The binder covers a mixed surface on the manganese transport regulator of a Candidatus Bathyarchaeota archaeon, where helices bearing phenylalanines sit beside a short stretch of strand and loops rich in charged residues.

Target sequence: MGSLTRKEVEYLKAVFDLTSNRDLASSLDIANNLGVSCATASETLKRLSEKGLVIREPWKGVRLSELGFKEINKIVRNHRVFETYAHKVLLVSLNEACECARRIEMYLSEEIVNSMCRILGHPKKCPHNKDIPRGIPCCVRE

Starting minibinder, 74 residues: MKLTKKEIVDKALELVLKYLKKYGNFDYEAYIKAEKKIKNKDVARYFRRFMYYKLHKGEEEFLKFAEKVRKEAQ

Co-folded model of the target and the binder:
Amino acid sequence: MGSLTRKEVEYLKAVFDLTSNRDLASSLDIANNLGVSCATASETLKRLSEKGLVIREPWKGVRLSELGFKEINKIVRNHRVFETYAHKVLLVSLNEACECARRIEMYLSEEIVNSMCRILGHPKKCPHNKDIPRGIPCCVRE
Amino acid sequence: MKLTKKEIVDKALELVLKYLKKYGNFDYEAYIKAEKKIKNKDVARYFRRFMYYKLHKGEEEFLKFAEKVRKEAQ
């Protein structure tokens, strides 16, 4: 889990964003989203597929694998738990909390995130009214 | 017998809502189990799409999106 680079995380986020309202994202879609060439996007997606993080469907596009989605779920949880904590406990503006969360989301340890989650009372939604994914066993029956 | 697009979308939404009623919030392990139980590939595809959208955009935006997709499938 700590083996992903910043570049790889940004690609997985782009695939997640794009496939949230369509079945597959093309290399061109991802290139446009990230501001890179289509050739660069295609090469990076091939490498992510070799790592088992995305599934390529030839001539159709890519989507997250189970492992890729697991990584995204972890990133989303880290972001939303931290921004909630910064906003509600540290009394930082929501904009500042969100900006900071975006910068540190991939570096937050599970232990730190779960500790913030417990202090917050296991919130189901962040201040943007989006789901906070459950941490298991942090949030279930505990 | 083949399902119409309307039937596929309606079934996928039924499964999403059943999931949310049972689990409340997003839970990765429960999601993977639920997705794997879906036999019809098209229903599974729409289930994933709806669940991703809800996780990405939140419940309010998800409900708007789900209604739009339902209308387009009519």

All structures and outcomes here are computed predictions about the interface, and none has been checked by experiment. Each variant is compared with the baseline, the best design so far.

What happens when F26R puts arginine in the loop between the binder's first two helices?

Result: Predicted binding is greatly reduced. Phe26 rests against target Phe69 and Pro133 and forms a backbone hydrogen bond with target Arg134. The variant cannot be placed reliably, probably because a charged side chain suits this nonpolar spot badly.

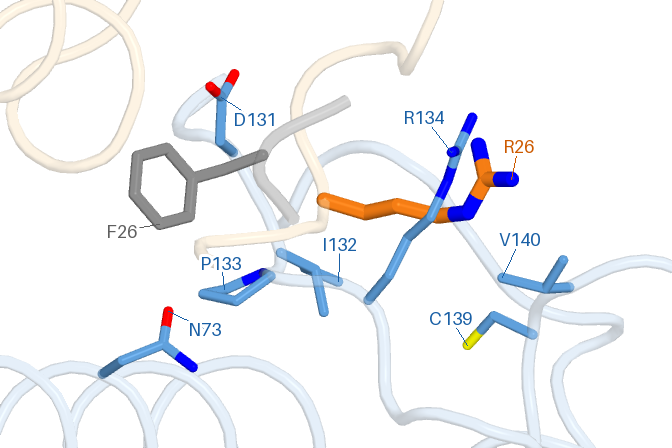
F26R laid onto the baseline pose, with the old side chain gray, the new one orange and target residues, including Pro133 and Arg134, blue. In every panel, a dashed line is a polar contact in that particular model; only those that persist from model to model count as bonds in the text.

How does Y31V, in binder helix 2, fare?

Result: It ranks far lower. Tyr31 lies against target Phe69, and with valine no dependable binding mode emerges. The shorter side chain may be unable to reach that ring.

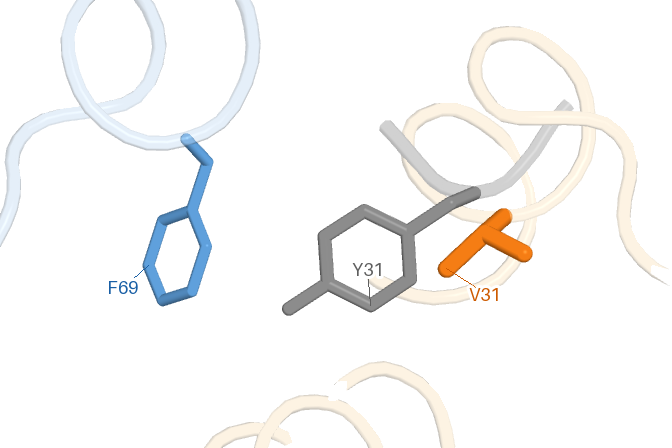
Y31V beside target Phe69.

What does K36D, a charge reversal in the same helix, do?

Result: The variant is a much poorer predicted binder. Lys36 forms a salt bridge with target Glu66. Aspartate would presumably repel that carboxylate, although the variant's placement is too uncertain to show this.

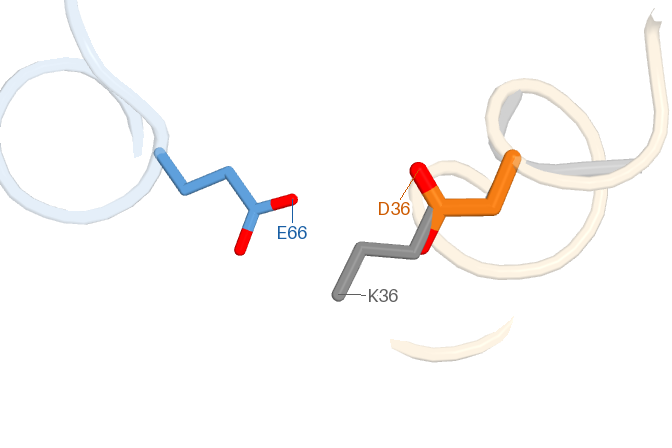
K36D laid onto the baseline pose, with target Glu66.

What follows from N25E in the binder's loop?

Result: Predicted binding is reduced. Asn25 hydrogen-bonds to the backbone of target Lys124 and Ile132, whereas glutamate only leans on Lys124 and Arg134. Binder Glu35 also ends up near the like-charged target Glu66. The added negative charge may sit poorly beside the target's backbone and shift the binder.

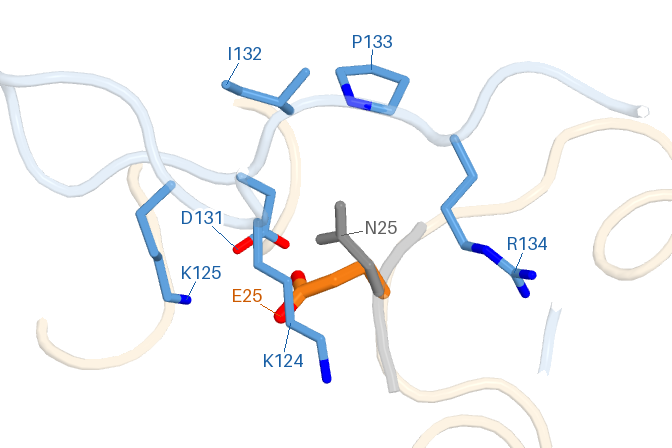
N25E among target Lys124, Ile132 and Arg134.

Where does Y23N, in binder helix 1, rank?

Result: Far lower. Tyr23 has no consistent target contact, so contacts do not explain why the variant lacks a reliable pose. Its nonpolar bulk may support the binder's own fold near the loop.

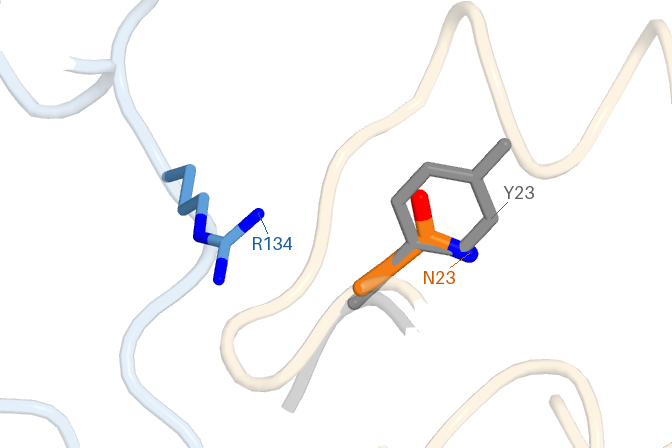
Y23N laid onto the baseline pose, near target Arg134.

What if L55G removes a side chain from binder helix 3?

Result: Predicted binding is sharply reduced. Leu55 nestles against target Phe16 and Phe69 while its backbone hydrogen-bonds to target Arg80. The variant finds no convincing placement, plausibly because glycine leaves the rings uncovered and loosens the helix.

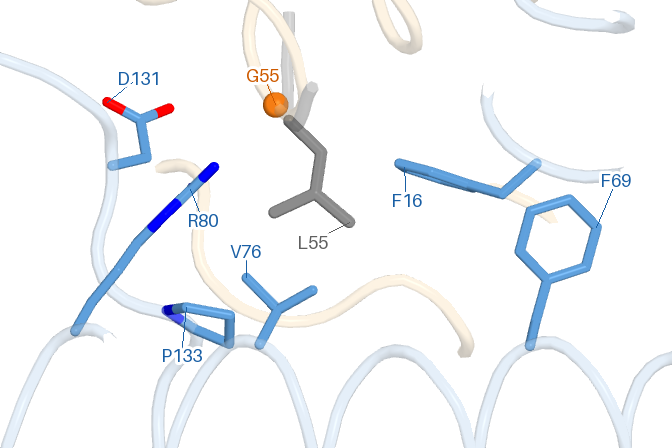
L55G with target Phe16, Phe69 and Arg80.

How does methionine in helix 1, Y23M, compare?

Result: Predicted binding is improved, and this variant becomes the baseline. Where tyrosine has no lasting contact, the backbone of Met23 hydrogen-bonds to target Arg134. A flexible nonpolar side chain may preserve local packing while letting the backbone approach.

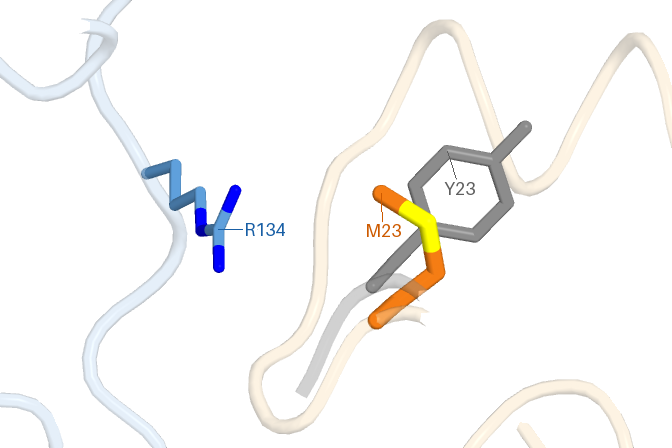
Y23M near target Arg134.

What is the effect of Y28R in binder helix 2?

Result: The variant ranks far below the baseline. Tyr28 lies across target Phe69, Lys70 and Asn73 and hydrogen-bonds to the backbone of target Glu66. Arginine yields no trustworthy complex, perhaps because it gives up the ring and brings positive charge toward that lysine.

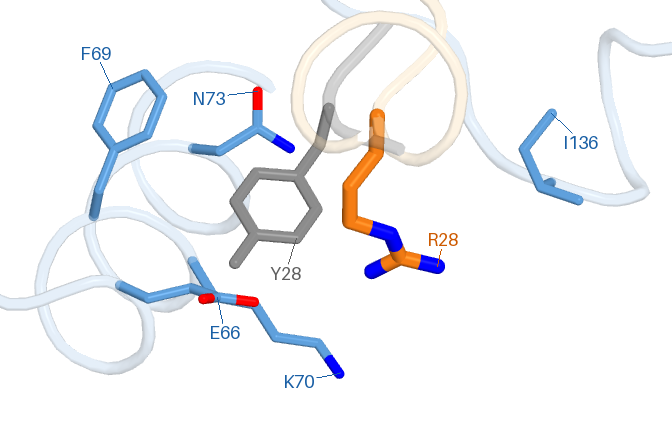
Y28R laid onto the baseline pose, with target Glu66, Phe69, Lys70 and Asn73.

What happens with glycine in the binder's loop, N25G?

Result: Predicted binding is essentially unchanged, and the baseline stays. The asparagine's contacts with target Lys124 and Ile132 disappear, as does the bond from binder Met23 to target Arg134. These links therefore seem dispensable here.

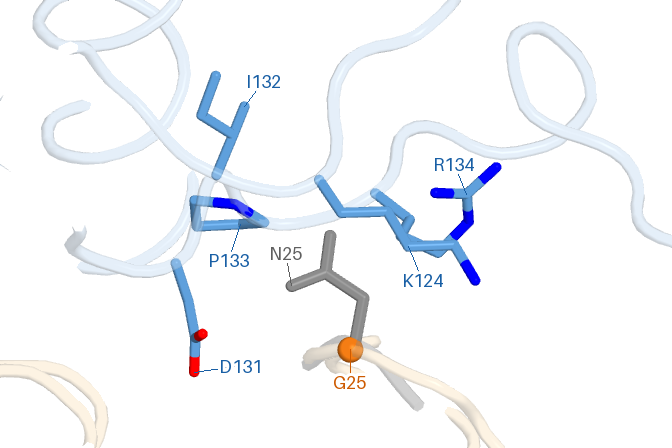
N25G with target Lys124, Ile132 and Arg134.

How does H56S, in binder helix 3, change the ranking?

Result: It ranks higher and is carried forward. His56 touches target Phe16, Asp17 and Ser20, hydrogen-bonding to Asp17. Serine keeps only the Phe16 contact and an existing backbone bond to target Lys130, while binder Phe26 newly meets target Asp131. A smaller residue may let the surfaces settle together.

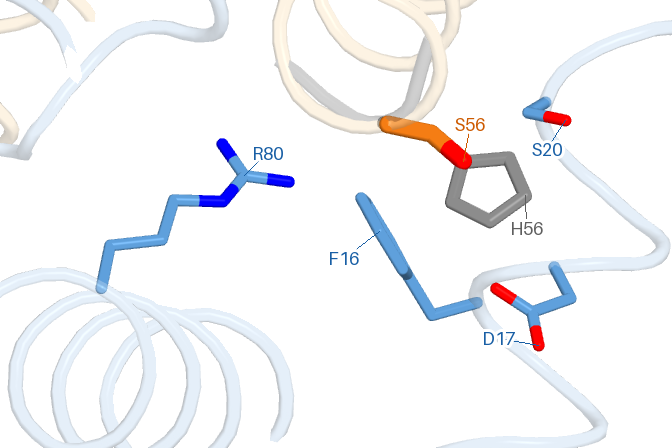
H56S with target Phe16, Asp17, Ser20 and Arg80.

What comes of L55I, which swaps the helix 3 leucine for its isomer?

Result: This is a poorer predicted binder. Isoleucine retains the contacts with target Phe16, Phe69 and Arg80, but binder Asp27 loses a salt bridge to target Arg134, and binder Phe26 trades target Asp131 for Asn73. Branching nearer the backbone may alter how the binder seats.

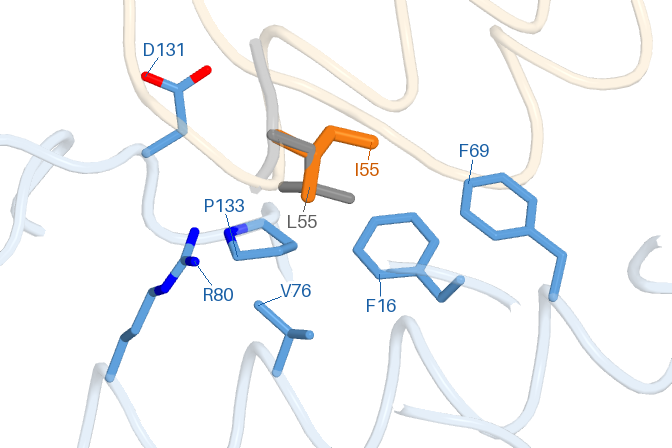
L55I with target Phe16, Phe69 and Arg80.

What does Y53K do in the same helix?

Result: Predicted binding is improved, and the mutation joins the baseline. Tyrosine rests on target Ser20 and Asn21, while lysine stays against Ser20 and hydrogen-bonds to Asn21, which may suit this polar edge better. Binder Arg49 and Tyr52 gain contacts with target Ser20 and Thr19, respectively, although other links go, including the salt bridge from binder Glu59 to target Lys125.

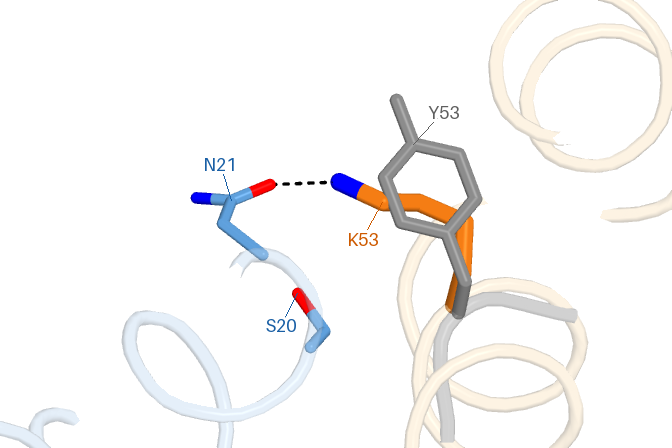
Y53K beside target Ser20 and Asn21.

How does D42K, a charge reversal in helix 3, fare?

Result: It ranks about the same and is not kept. Neither side chain engages the target steadily, which probably explains the indifference to charge.

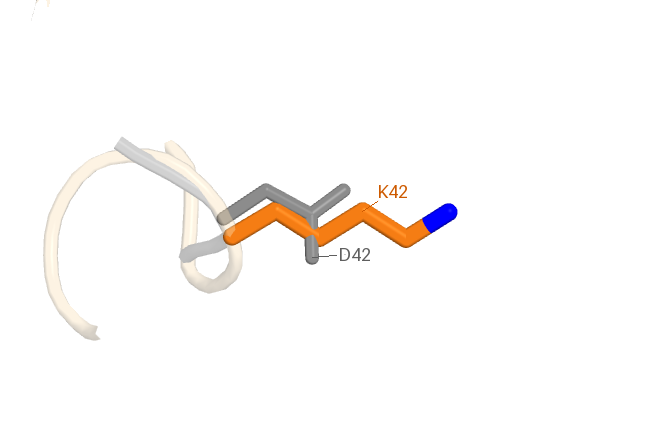
D42K, with no target residue near enough to draw.

What happens with Y52S, further along that helix?

Result: Predicted binding is strongly reduced. Tyr52 spans target Phe16, Thr19, Ser20, Leu64 and Phe69, but serine reaches only Ser20. Losing the ring likely leaves a gap over the hydrophobic patch, which a new contact between binder Met23 and target Arg141 does not offset.

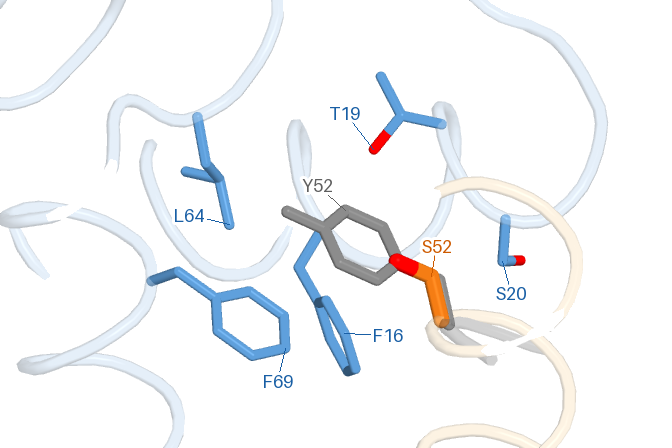
Y52S with target Phe16, Thr19, Ser20, Leu64 and Phe69.

Where does alanine in the binder's loop, N25A, rank?

Result: About level with the baseline, which keeps asparagine. Alanine still touches target Lys124 but drops the hydrogen bond to target Ile132. Since glycine is also tolerated, the N25E penalty probably comes from glutamate itself more than from lost bonds.

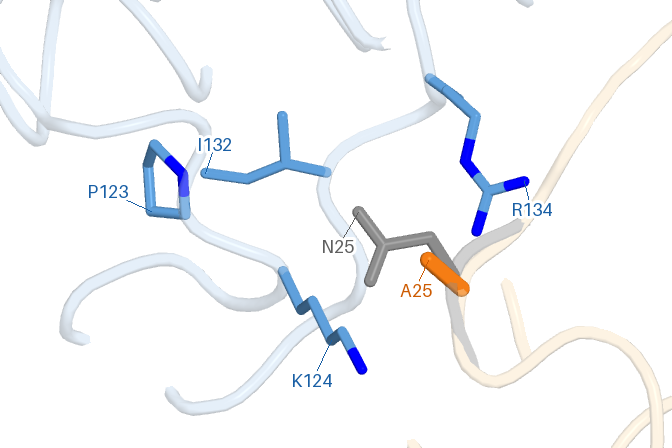
N25A with target Lys124 and Ile132.

What do K53Y in helix 3 and V69I in helix 4 do together?

Result: The variant ranks lower. The restored tyrosine touches target Ser20 without bonding to Asn21, and binder Tyr52 loses target Thr19. Binder position 69 has no stable target contact in either form. The earlier Y53K comparison suggests that the reversal contributes, but V69I is never tested alone.

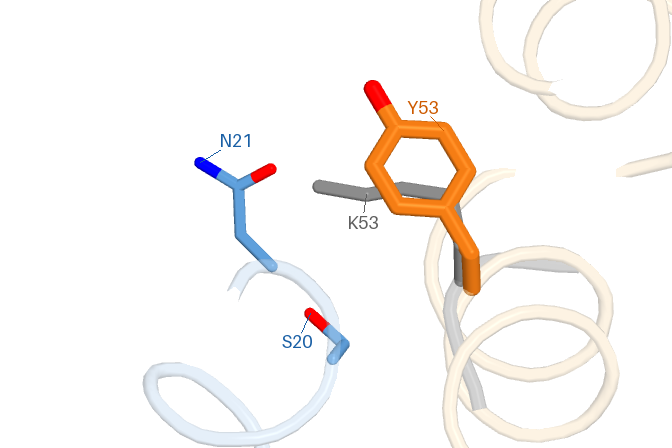
K53Y beside target Ser20 and Asn21.

What about R45S with K54Q, both in binder helix 3?

Result: The pair makes a better predicted binder and is kept. Salt bridges from Arg45 to target Asp23 and from Lys54 to target Asp131 become hydrogen bonds, and binder Asn25 and Phe26 gain contact with Asp131. Glutamine also removes a positive charge near target Lys125, possibly easing repulsion, but neither mutation can be credited separately.

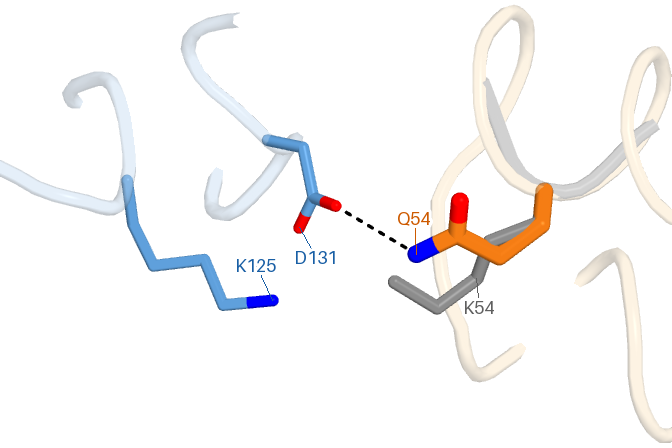
K54Q with target Lys125 and Asp131.

How does I32V, in binder helix 2, compare?

Result: Predicted binding is practically unchanged, and isoleucine stays. Both residues sit against target Glu66, so the extra carbon appears to matter little.

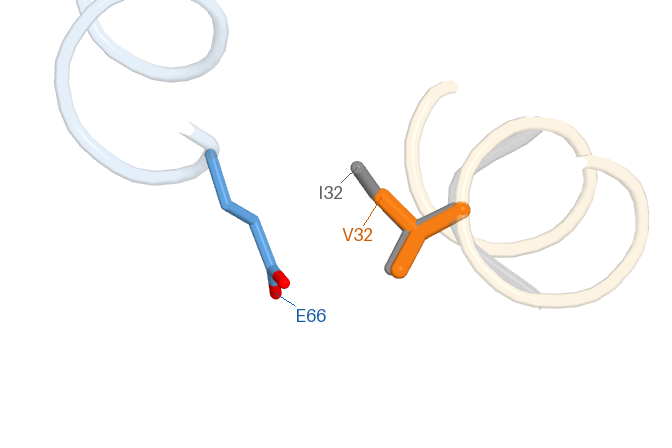
I32V beside target Glu66.

What is the effect of R49Q in binder helix 3?

Result: The ranking hardly moves, so arginine is retained. Arg49 runs along target Ser20, Arg22 and Asp23, whereas glutamine contacts only Arg22 and hydrogen-bonds to its backbone. The new bond may balance the lost packing.

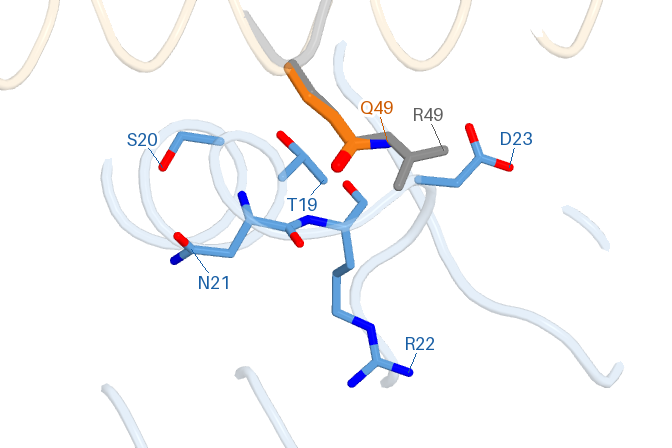
R49Q with target Ser20, Arg22 and Asp23.

The best design overall carries Y23M, R45S, Y53K, K54Q and H56S. It ranks far higher than the start, and its interface is predicted with confidence.

Final sequence: MKLTKKEIVDKALELVLKYLKKMGNFDYEAYIKAEKKIKNKDVASYFRRFMYKQLSKGEEEFLKFAEKVRKEAQ

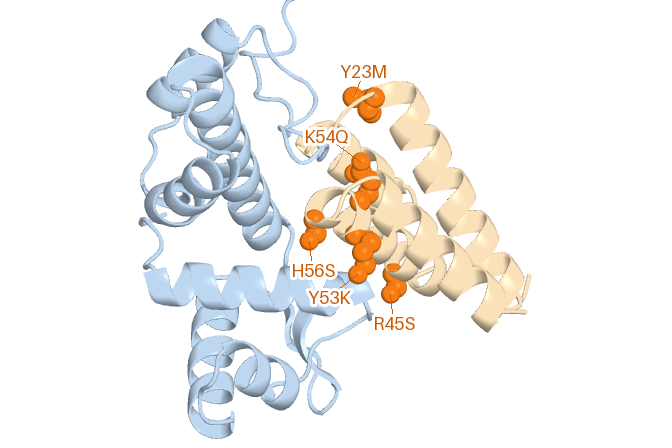
The final complex, with the target pale blue, the binder pale orange and side chains that differ from the start as orange spheres.

Against this target, the predictions favor large aromatic and nonpolar side chains over the patch around its Phe16 and Phe69. Binder Phe26, Tyr28, Tyr31, Tyr52 and Leu55 provide that cover, and at position 55 even isoleucine falls short. They also favor lysine at binder position 36, facing target Glu66, and methionine at binder position 23.

Around the rim, the predictions favor polar residues on the binder: a small serine at 56, lysine at 53 to hydrogen-bond with target Asn21, and, as a pair, neutral Ser45 and Gln54 opposite target Asp23 and Asp131. Binder positions 32, 42 and 49 tolerate the mutations tried, and 25 accepts glycine or alanine. The changes to avoid are shrinking or charging the residues that cover the hydrophobic patch, placing an acidic side chain at binder position 25 or 36, and putting asparagine at 23.